The starting design is a 75-residue helical minibinder modelled against flavodoxin from Negativicoccus succinicivorans. Structures and effects on binding alike come from a model's predictions, and none has been measured.

Target sequence: MAKPLIVYFSKTGHSKQLARLAQTLVGGDLCELNLVARYPENYILSVMRSGASLIAGELPKLRQIPDISAYREILLCYPLWWWELPTPVMRFLHDVDTTGKTIYPICSCGGGGLGKSVKRIRKLAPYAAVQKGIFIREADTNNKTAAESLAAYLAPLGK

Starting binder sequence: SRREEYERLYRAFARREGVDPDDRAAVAKLFARDILEAESFEDQRRRLRARGYSPEEIDGIMTEGVRAIERLLRQ

Co-folded model of the target and the binder:
């Protein structure tokens, strides 16, 4: 059974928490997306820069492009900013070959669900089997409710 | 009201920068450029002050600029 690659982008740690939880549930390798030009320390300014990048149509450069060739399943853990997939995750999907991969979107947010993120993933990974996605509220990313929901969502991965 | 005053200042900002204030996408892109260049909100305010904007004008610009980005991205 090939292990998944668990790719995450996190500013406040919530998406990292979900990535680590997913690793506990299904195994696999963790991969953090790091930008060449780091977002500023201030969270609100970071979110505003992400919004400005969306308006400008610019994707930030990743410090390293992960090699995904050895993985069949990719778990994507990310926050929901501006009801959209964050631009670092867009850059990742733009720069790797997801043909034939199965992608499990895993979104953390304050409330309001998946936004446009899964639609964006499908657009950027048109030859991957993109699953329907799950969102976990930020307040819940470190509790039993998140673990139970995520386990149910990832159950097909063991087949 | 304060909101109306800030909207007026934001529209004046667009005109001063050569952008049609009724072209909401263009004005949002103008403000987004400032965000992309700034190291902090304080730095953004310093940059605007260096371009001749008063503190009150800057308050209006930053408040309505954030709102304009939100409106555009919500679509």
């Amino acid at each position: 059974m090939a292990k998944p690659l668990i790719v995450y982008f996190s500013k406040t740690g919530h998406s990292k928490q979900l990535a680590r939880l997913a690793q506990t549930l299904v195994g696999g390798d963790l991969c953090e997306l790091n930008l060449v030009a780091r977002y500023p320390e201030n969270y609100i300014l970071s979110v505003m820069r992400s919004g400005a990048s969306l308006i400008a149509g610019e994707l930030p450069k990743l410090r390293q492009i992960p090699d995904i060739s050895a993985y069949r399943e990719i778990l994507l853990c990310y926050p929901l900013w501006w009801w959209e997939l964050p631009t670092p995750v867009m850059r990742f999907l733009h720069d790797v070959d997801t043909t034939g991969k199965t992608i499990y979107p895993i979104c953390s947010c304050g409330g309001g669900g998946l936004g446009k993120s899964v639609k964006r993933i499908r657009k950027l990974a048109p030859y991957a089997a993109v699953q329907k996605g799950i969102f976990i509220r930020e307040a819940d990313t470190n509790n039993k409710t998140a673990a139970e929901s995520l386990a149910a969502y990832l159950a097909p991965l063991g087949k | 009201s304060r909101r109306e005053e800030y909207e007026r200042l934001y529209r004046a900002f667009a005109r001063r920068e050569g952008v049609d204030p009724d072209d909401r996408a263009a004005v949002a892109k103008l403000f987004a450029r400032d965000i992309l260049e700034a190291e902090s909100f304080e730095d953004q305010r310093r940059r605007l002050r260096a371009r001749g904007y008063s503190p009150e004008e800057i308050d209006g610009i930053m408040t309505e600029g954030v709102r304009a980005i939100e409106r555009l991205l919500r679509q």

The binder sits around a largely nonpolar helical stretch of the target. From binder helix 2, K29, A32, I35 and L36 together cover target M48, R49, A52 and I55. In the following loop, A38 makes a backbone hydrogen bond to target R49, and F41 of helix 3 rests against target I44 and L45. From helix 4, V66, I69, E70, L72 and L73 cover target M48, G51, L54, I55 and the loop residue W82. Each mutant is compared with its parent, the best design up to that point, and all mutations are in the binder.

## Mutant 1: A32→M

A32→M, in helix 2, is predicted to weaken binding. The parent's alanine lies against target A52 and I55, whereas the model cannot place the methionine mutant with confidence. A methyl group lets two helices approach closely, and a longer side chain probably holds them apart.

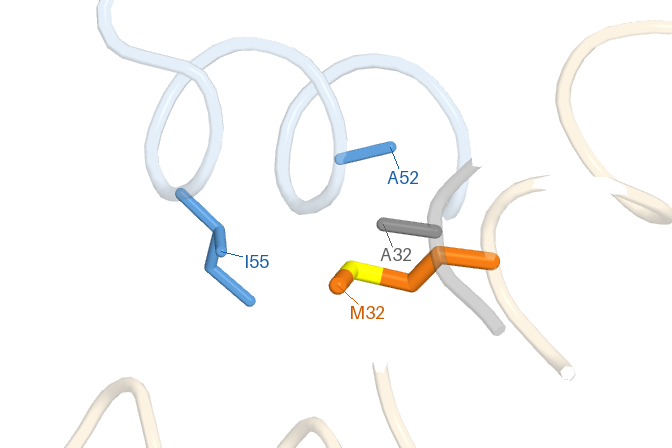
A32→M beside target A52 and I55, with the old side chain in gray, the new one in orange and target residues in blue. In every panel, a dashed line is a polar contact in that particular model; some don't hold up in repeat predictions, and the text doesn't count them.

## Mutant 2: A28→L and E70→A

With A28→L in helix 2 and E70→A in helix 4, the design is less likely to bind, by the model. In the parent, A28 only grazes target I55 and E70 leans on target W82. The mutant has no reliable pose, and the loss cannot be assigned to either mutation alone.

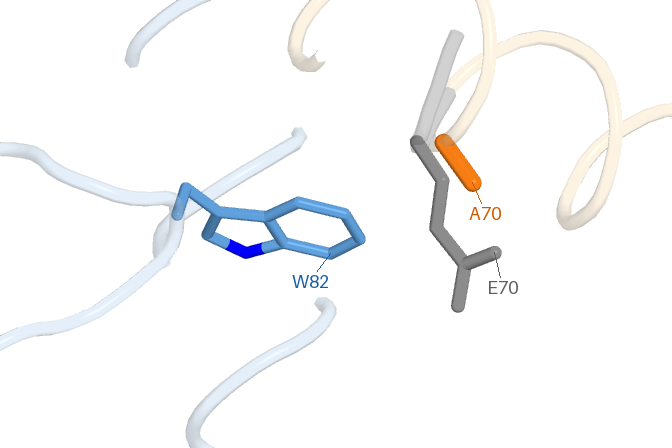
E70→A with target W82.

## Mutant 3: K29→Y

K29→Y, in helix 2, is predicted to destabilize the complex. The lysine lies against target I55, presumably through its flexible hydrocarbon stem. A rigid ring may fit that surface less easily, although the mutant's placement is too uncertain to show this.

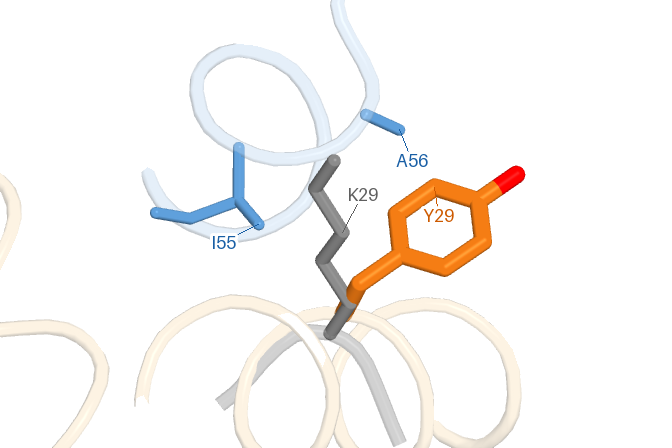
K29→Y near target I55 and A56.

## Mutant 4: L36→Y

The model predicts weaker binding for L36→Y, in helix 2. Leucine covers target A52, and with tyrosine no well-defined complex emerges. The space over this small target residue may not accommodate a long ring with a polar tip.

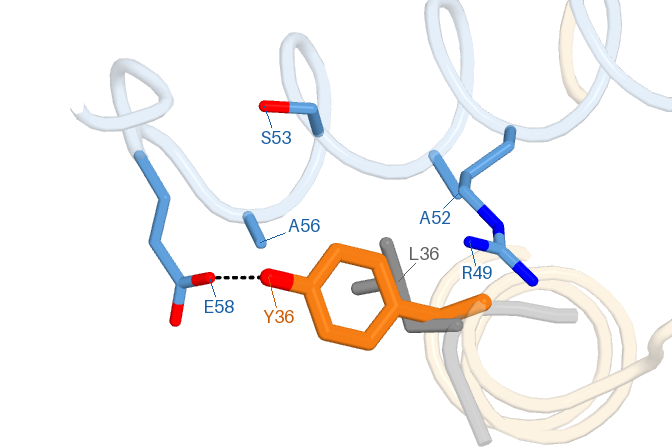
L36→Y among target R49, A52, S53, A56 and E58.

## Mutant 5: I35→V

I35→V, in helix 2, is predicted to stabilize the complex, and this mutant becomes the parent. Valine keeps the isoleucine's contacts with target M48, R49 and A52 and adds a backbone hydrogen bond to R49. Elsewhere, binder I69 now reaches target A52. Being one carbon smaller, but still branched and nonpolar, valine plausibly lets the binder settle closer to the target helix.

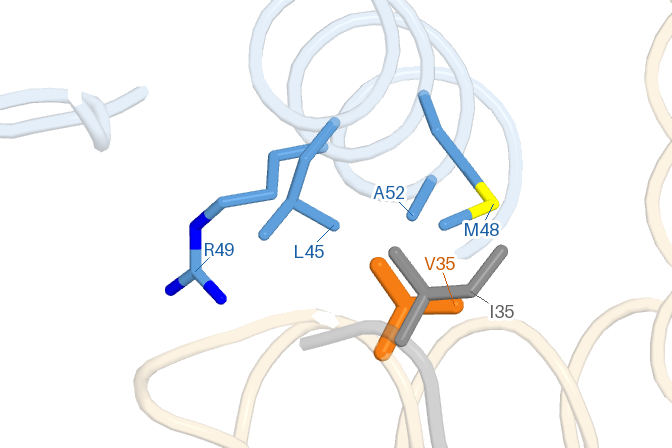
I35→V with target L45, M48, R49 and A52.

## Mutant 6: L36→F

L36→F makes the design much less likely to bind, by the model. In the new parent, this helix 2 leucine touches target A52 and S53 and makes a backbone hydrogen bond to target R49. The mutant cannot be positioned reliably. Since phenylalanine lacks the hydroxyl of tyrosine and also fares poorly, the ring itself is the likely difficulty.

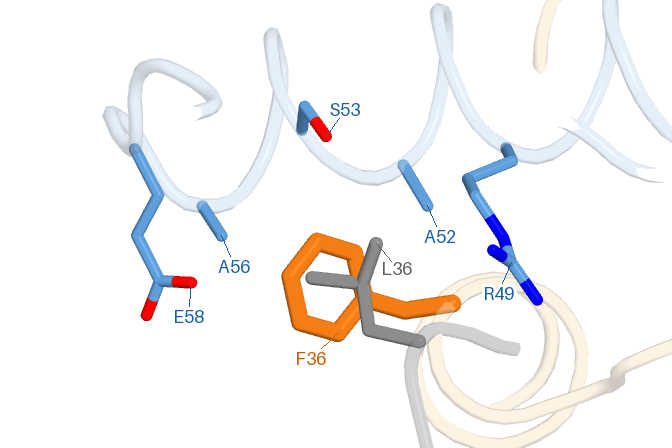
L36→F among target R49, A52, S53, A56 and E58.

## Mutant 7: E39→W

E39→W, in the loop after helix 2, is predicted to weaken binding. The glutamate has no consistent partner on the target, and the mutant's pose is uncertain, so contacts do not explain the result. A bulky aromatic residue might disturb the loop that carries binder A38.

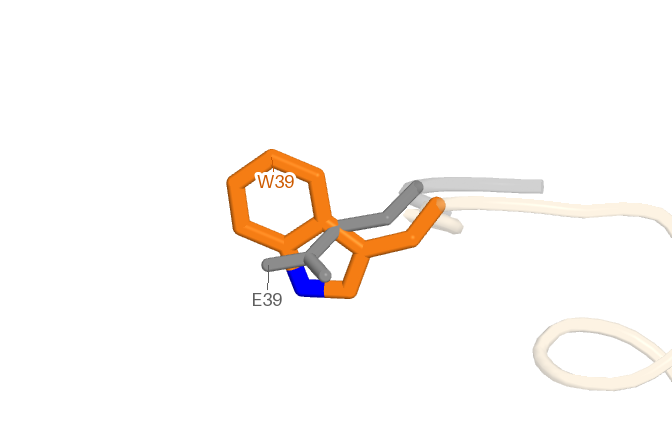
E39→W, with no target residue close enough to be drawn.

## Mutant 8: L36→Y and R74→W

Together, L36→Y in helix 2 and R74→W in helix 4 are predicted to destabilize the complex severely. The parent's L36 engages target R49, A52 and S53, while its R74 lies against target W83. No dependable arrangement is found for the mutant. The earlier aromatic substitutions make position 36 a suspect, but the effect of the tryptophan is not isolated.

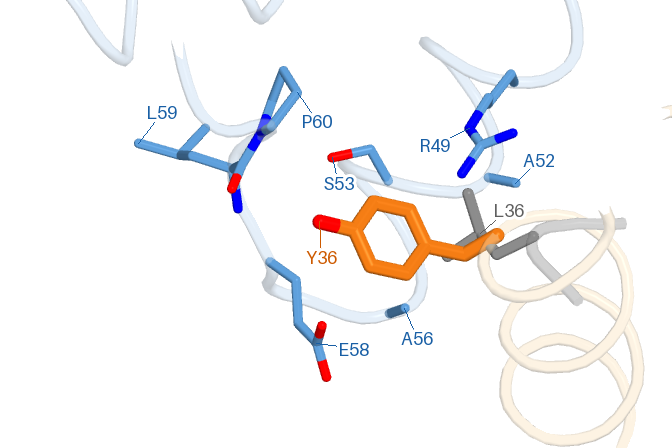
L36→Y with target R49, A52, S53, A56, E58, L59 and P60.

## Mutant 9: F41→L

By the model, F41→L in helix 3 leaves the design less likely to bind. The parent's phenylalanine spans target L45 and M48, and the leucine mutant has no clear binding mode. Leucine is also hydrophobic, which suggests that the reach and flat face of the ring matter here.

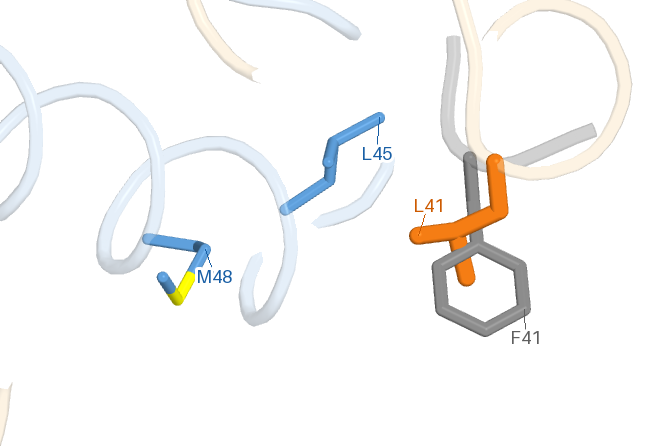
F41→L beside target L45 and M48.

## Mutant 10: A32→L

Much weaker binding is predicted for A32→L, in helix 2. The alanine's fit against target A52 and I55 gives way to a complex that the model cannot resolve. As with methionine, there is probably too little room between the helices.

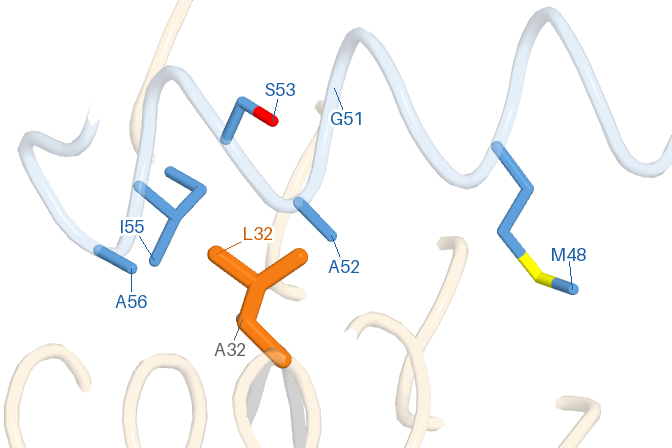
A32→L laid onto the parent's pose, with target M48, G51, A52, S53, I55 and A56.

## Mutant 11: A28→P

A28→P, in helix 2, is predicted to destabilize the complex. The alanine makes only glancing contact with target I55, yet the mutant lacks a trustworthy pose. Proline cannot donate a backbone hydrogen bond and may distort the helix just ahead of binder K29 and A32.

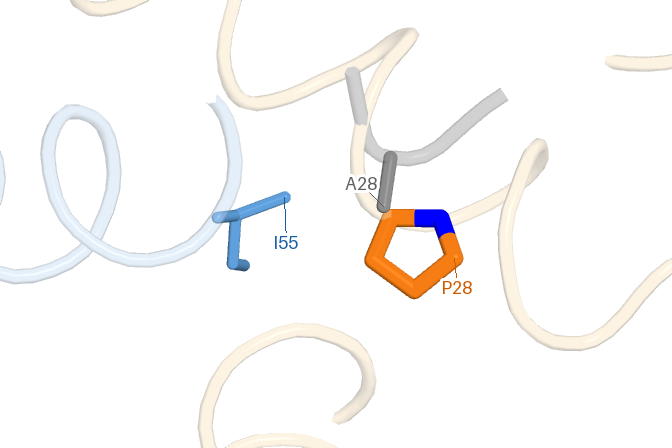
A28→P near target I55.

## Mutant 12: R33→H

R33→H, in helix 2, is predicted to strengthen binding greatly and is carried forward. The arginine forms a salt bridge with target E58, whereas histidine merely brushes target A56 and E58. These contacts do not account for the gain. One possibility is that the salt bridge repays little of the cost of ordering and desolvating a long charged side chain.

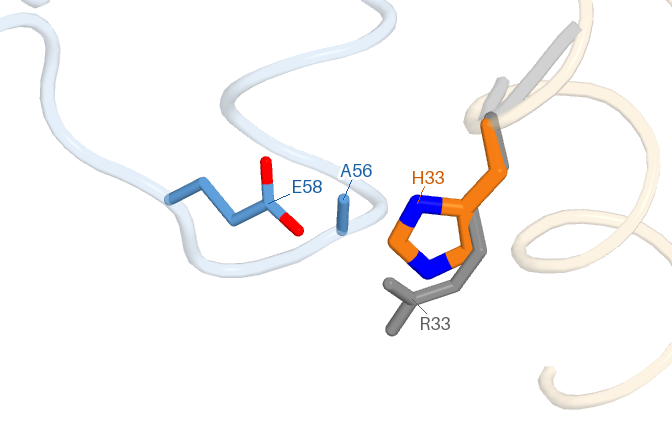
R33→H with target A56 and E58.

## Mutant 13: A32→L with H33

Made in the parent that now carries H33, A32→L is again predicted to weaken binding sharply. Alanine still sits against target A52 and I55, and leucine again leaves the binder without a credible placement. The apparent size limit at this helix 2 position thus holds with either neighbour.

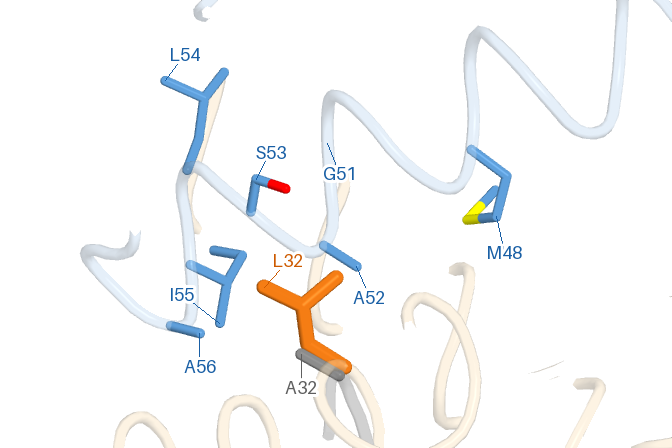
A32→L laid onto the parent's pose, with target M48, G51, A52, S53, L54, I55 and A56.

## Mutant 14: I69→M

I69→M, in helix 4, makes the design more likely to bind, by the model, and is retained. Isoleucine contacts target G51 and I55, while methionine contacts target M48, G51 and W82. Glycine leaves a hollow in the surface of a helix, and an unbranched, flexible side chain may lie across it more easily, linking the target's helix to its tryptophan loop.

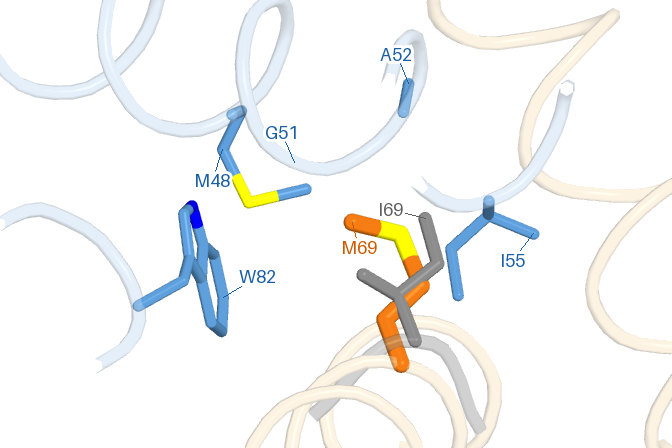
I69→M among target M48, G51, A52, I55 and W82.

## Mutant 15: R74→K

R74→K, in helix 4, leaves predicted binding essentially unchanged, so the parent keeps its arginine. Both residues lie against target W83, consistent with either long, positively charged side chain suiting an indole ring. Binder M69 loses its contact with target W82 at no evident cost, so that contact alone may not explain the benefit of methionine.

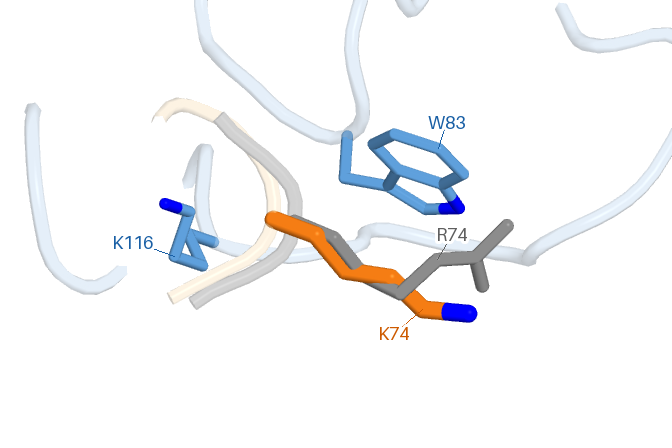
R74→K with target W83 and K116.

## Mutant 16: F41→I

F41→I, in helix 3, is predicted to destabilize the complex markedly. Phenylalanine covers target I44, L45 and M48 in this parent, but isoleucine scarcely reaches L45. Binder K29 also loses contact with target A56. Taken with the leucine mutant, this suggests that smaller aliphatic side chains cannot cover the patch as the ring does.

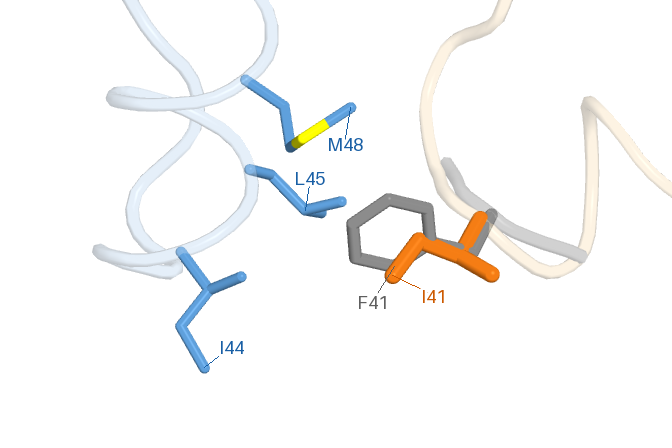
F41→I beside target I44, L45 and M48.

## Mutant 17: E70→A and L72→I

The helix 4 pair E70→A and L72→I is predicted to strengthen binding, and both mutations pass into the parent. Their partners stay the same: target W82 and W83 for position 70, and target I55 for position 72. Binder K29 loses its contact with target A56. Removing a charge beside the tryptophans may help, as may a different fit against I55, but neither mutation is tested alone. Because E70→A is acceptable here, A28→L becomes the likelier culprit in mutant 2, although the parents differ.

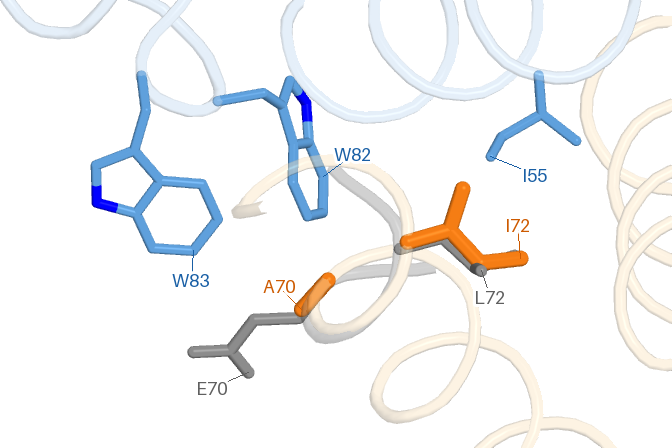
E70→A and L72→I with target I55, W82 and W83.

## Mutant 18: A28→Q and L73→I

With A28→Q in helix 2 and L73→I in helix 4, the design is far less likely to bind, by the model. Glutamine, like alanine, only skims target I55. Isoleucine keeps the leucine's contacts with target G51, L54, I55 and W82 and its backbone hydrogen bond to target K116, though binder A70 loses touch with target W83. So small a change hardly explains so large a loss. Branching next to the backbone at position 73 might shift helix 4, but the glutamine could equally be responsible.

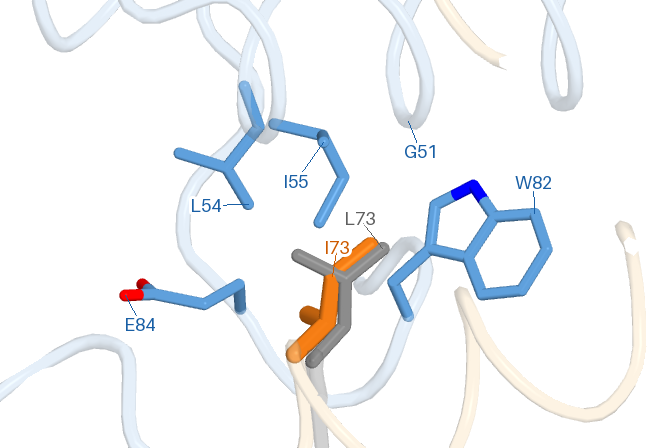
L73→I among target G51, L54, I55, W82 and E84.

## The final design

The best design overall is mutant 17, which carries R33→H, I35→V, I69→M, E70→A and L72→I. It is predicted to bind much more strongly than the starting design, and its interface is modelled with confidence.

Final binder sequence: SRREEYERLYRAFARREGVDPDDRAAVAKLFAHDVLEAESFEDQRRRLRARGYSPEEIDGIMTEGVRAMARILRQ

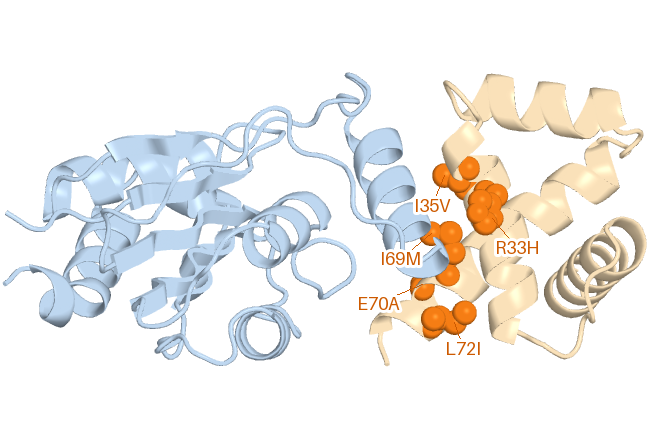
The final complex, with the target in pale blue, the binder in pale orange and the side chains that differ from the start as orange spheres.

## What the target asks of a binder

The predictions favor a close, mostly nonpolar fit around the target helix from I44 to A56. On binder helix 2, this means alanine at 32 against target A52 and I55, valine at 35, leucine at 36 and lysine rather than tyrosine at 29. Backbone hydrogen bonds tie binder positions 35, 36 and 38 to target R49. Histidine is preferred to arginine at binder position 33, so the salt bridge to target E58 appears dispensable. On helix 3, the model favors phenylalanine at 41, covering target I44, L45 and M48.

On binder helix 4, the favored arrangement has methionine at 69 and leucine at 73 bridging target G51, I55 and W82, with valine at 66 against target M48. Alanine at 70 and isoleucine at 72 are favored as a pair, and either arginine or lysine serves at 74, beside target W83.

The predictions argue against larger residues at binder position 32, aromatic rings at 29, 36 or 39, leucine or isoleucine at 41, and proline at 28. A28→L, A28→Q, L73→I and R74→W also warrant caution, although each appears only in a double mutant.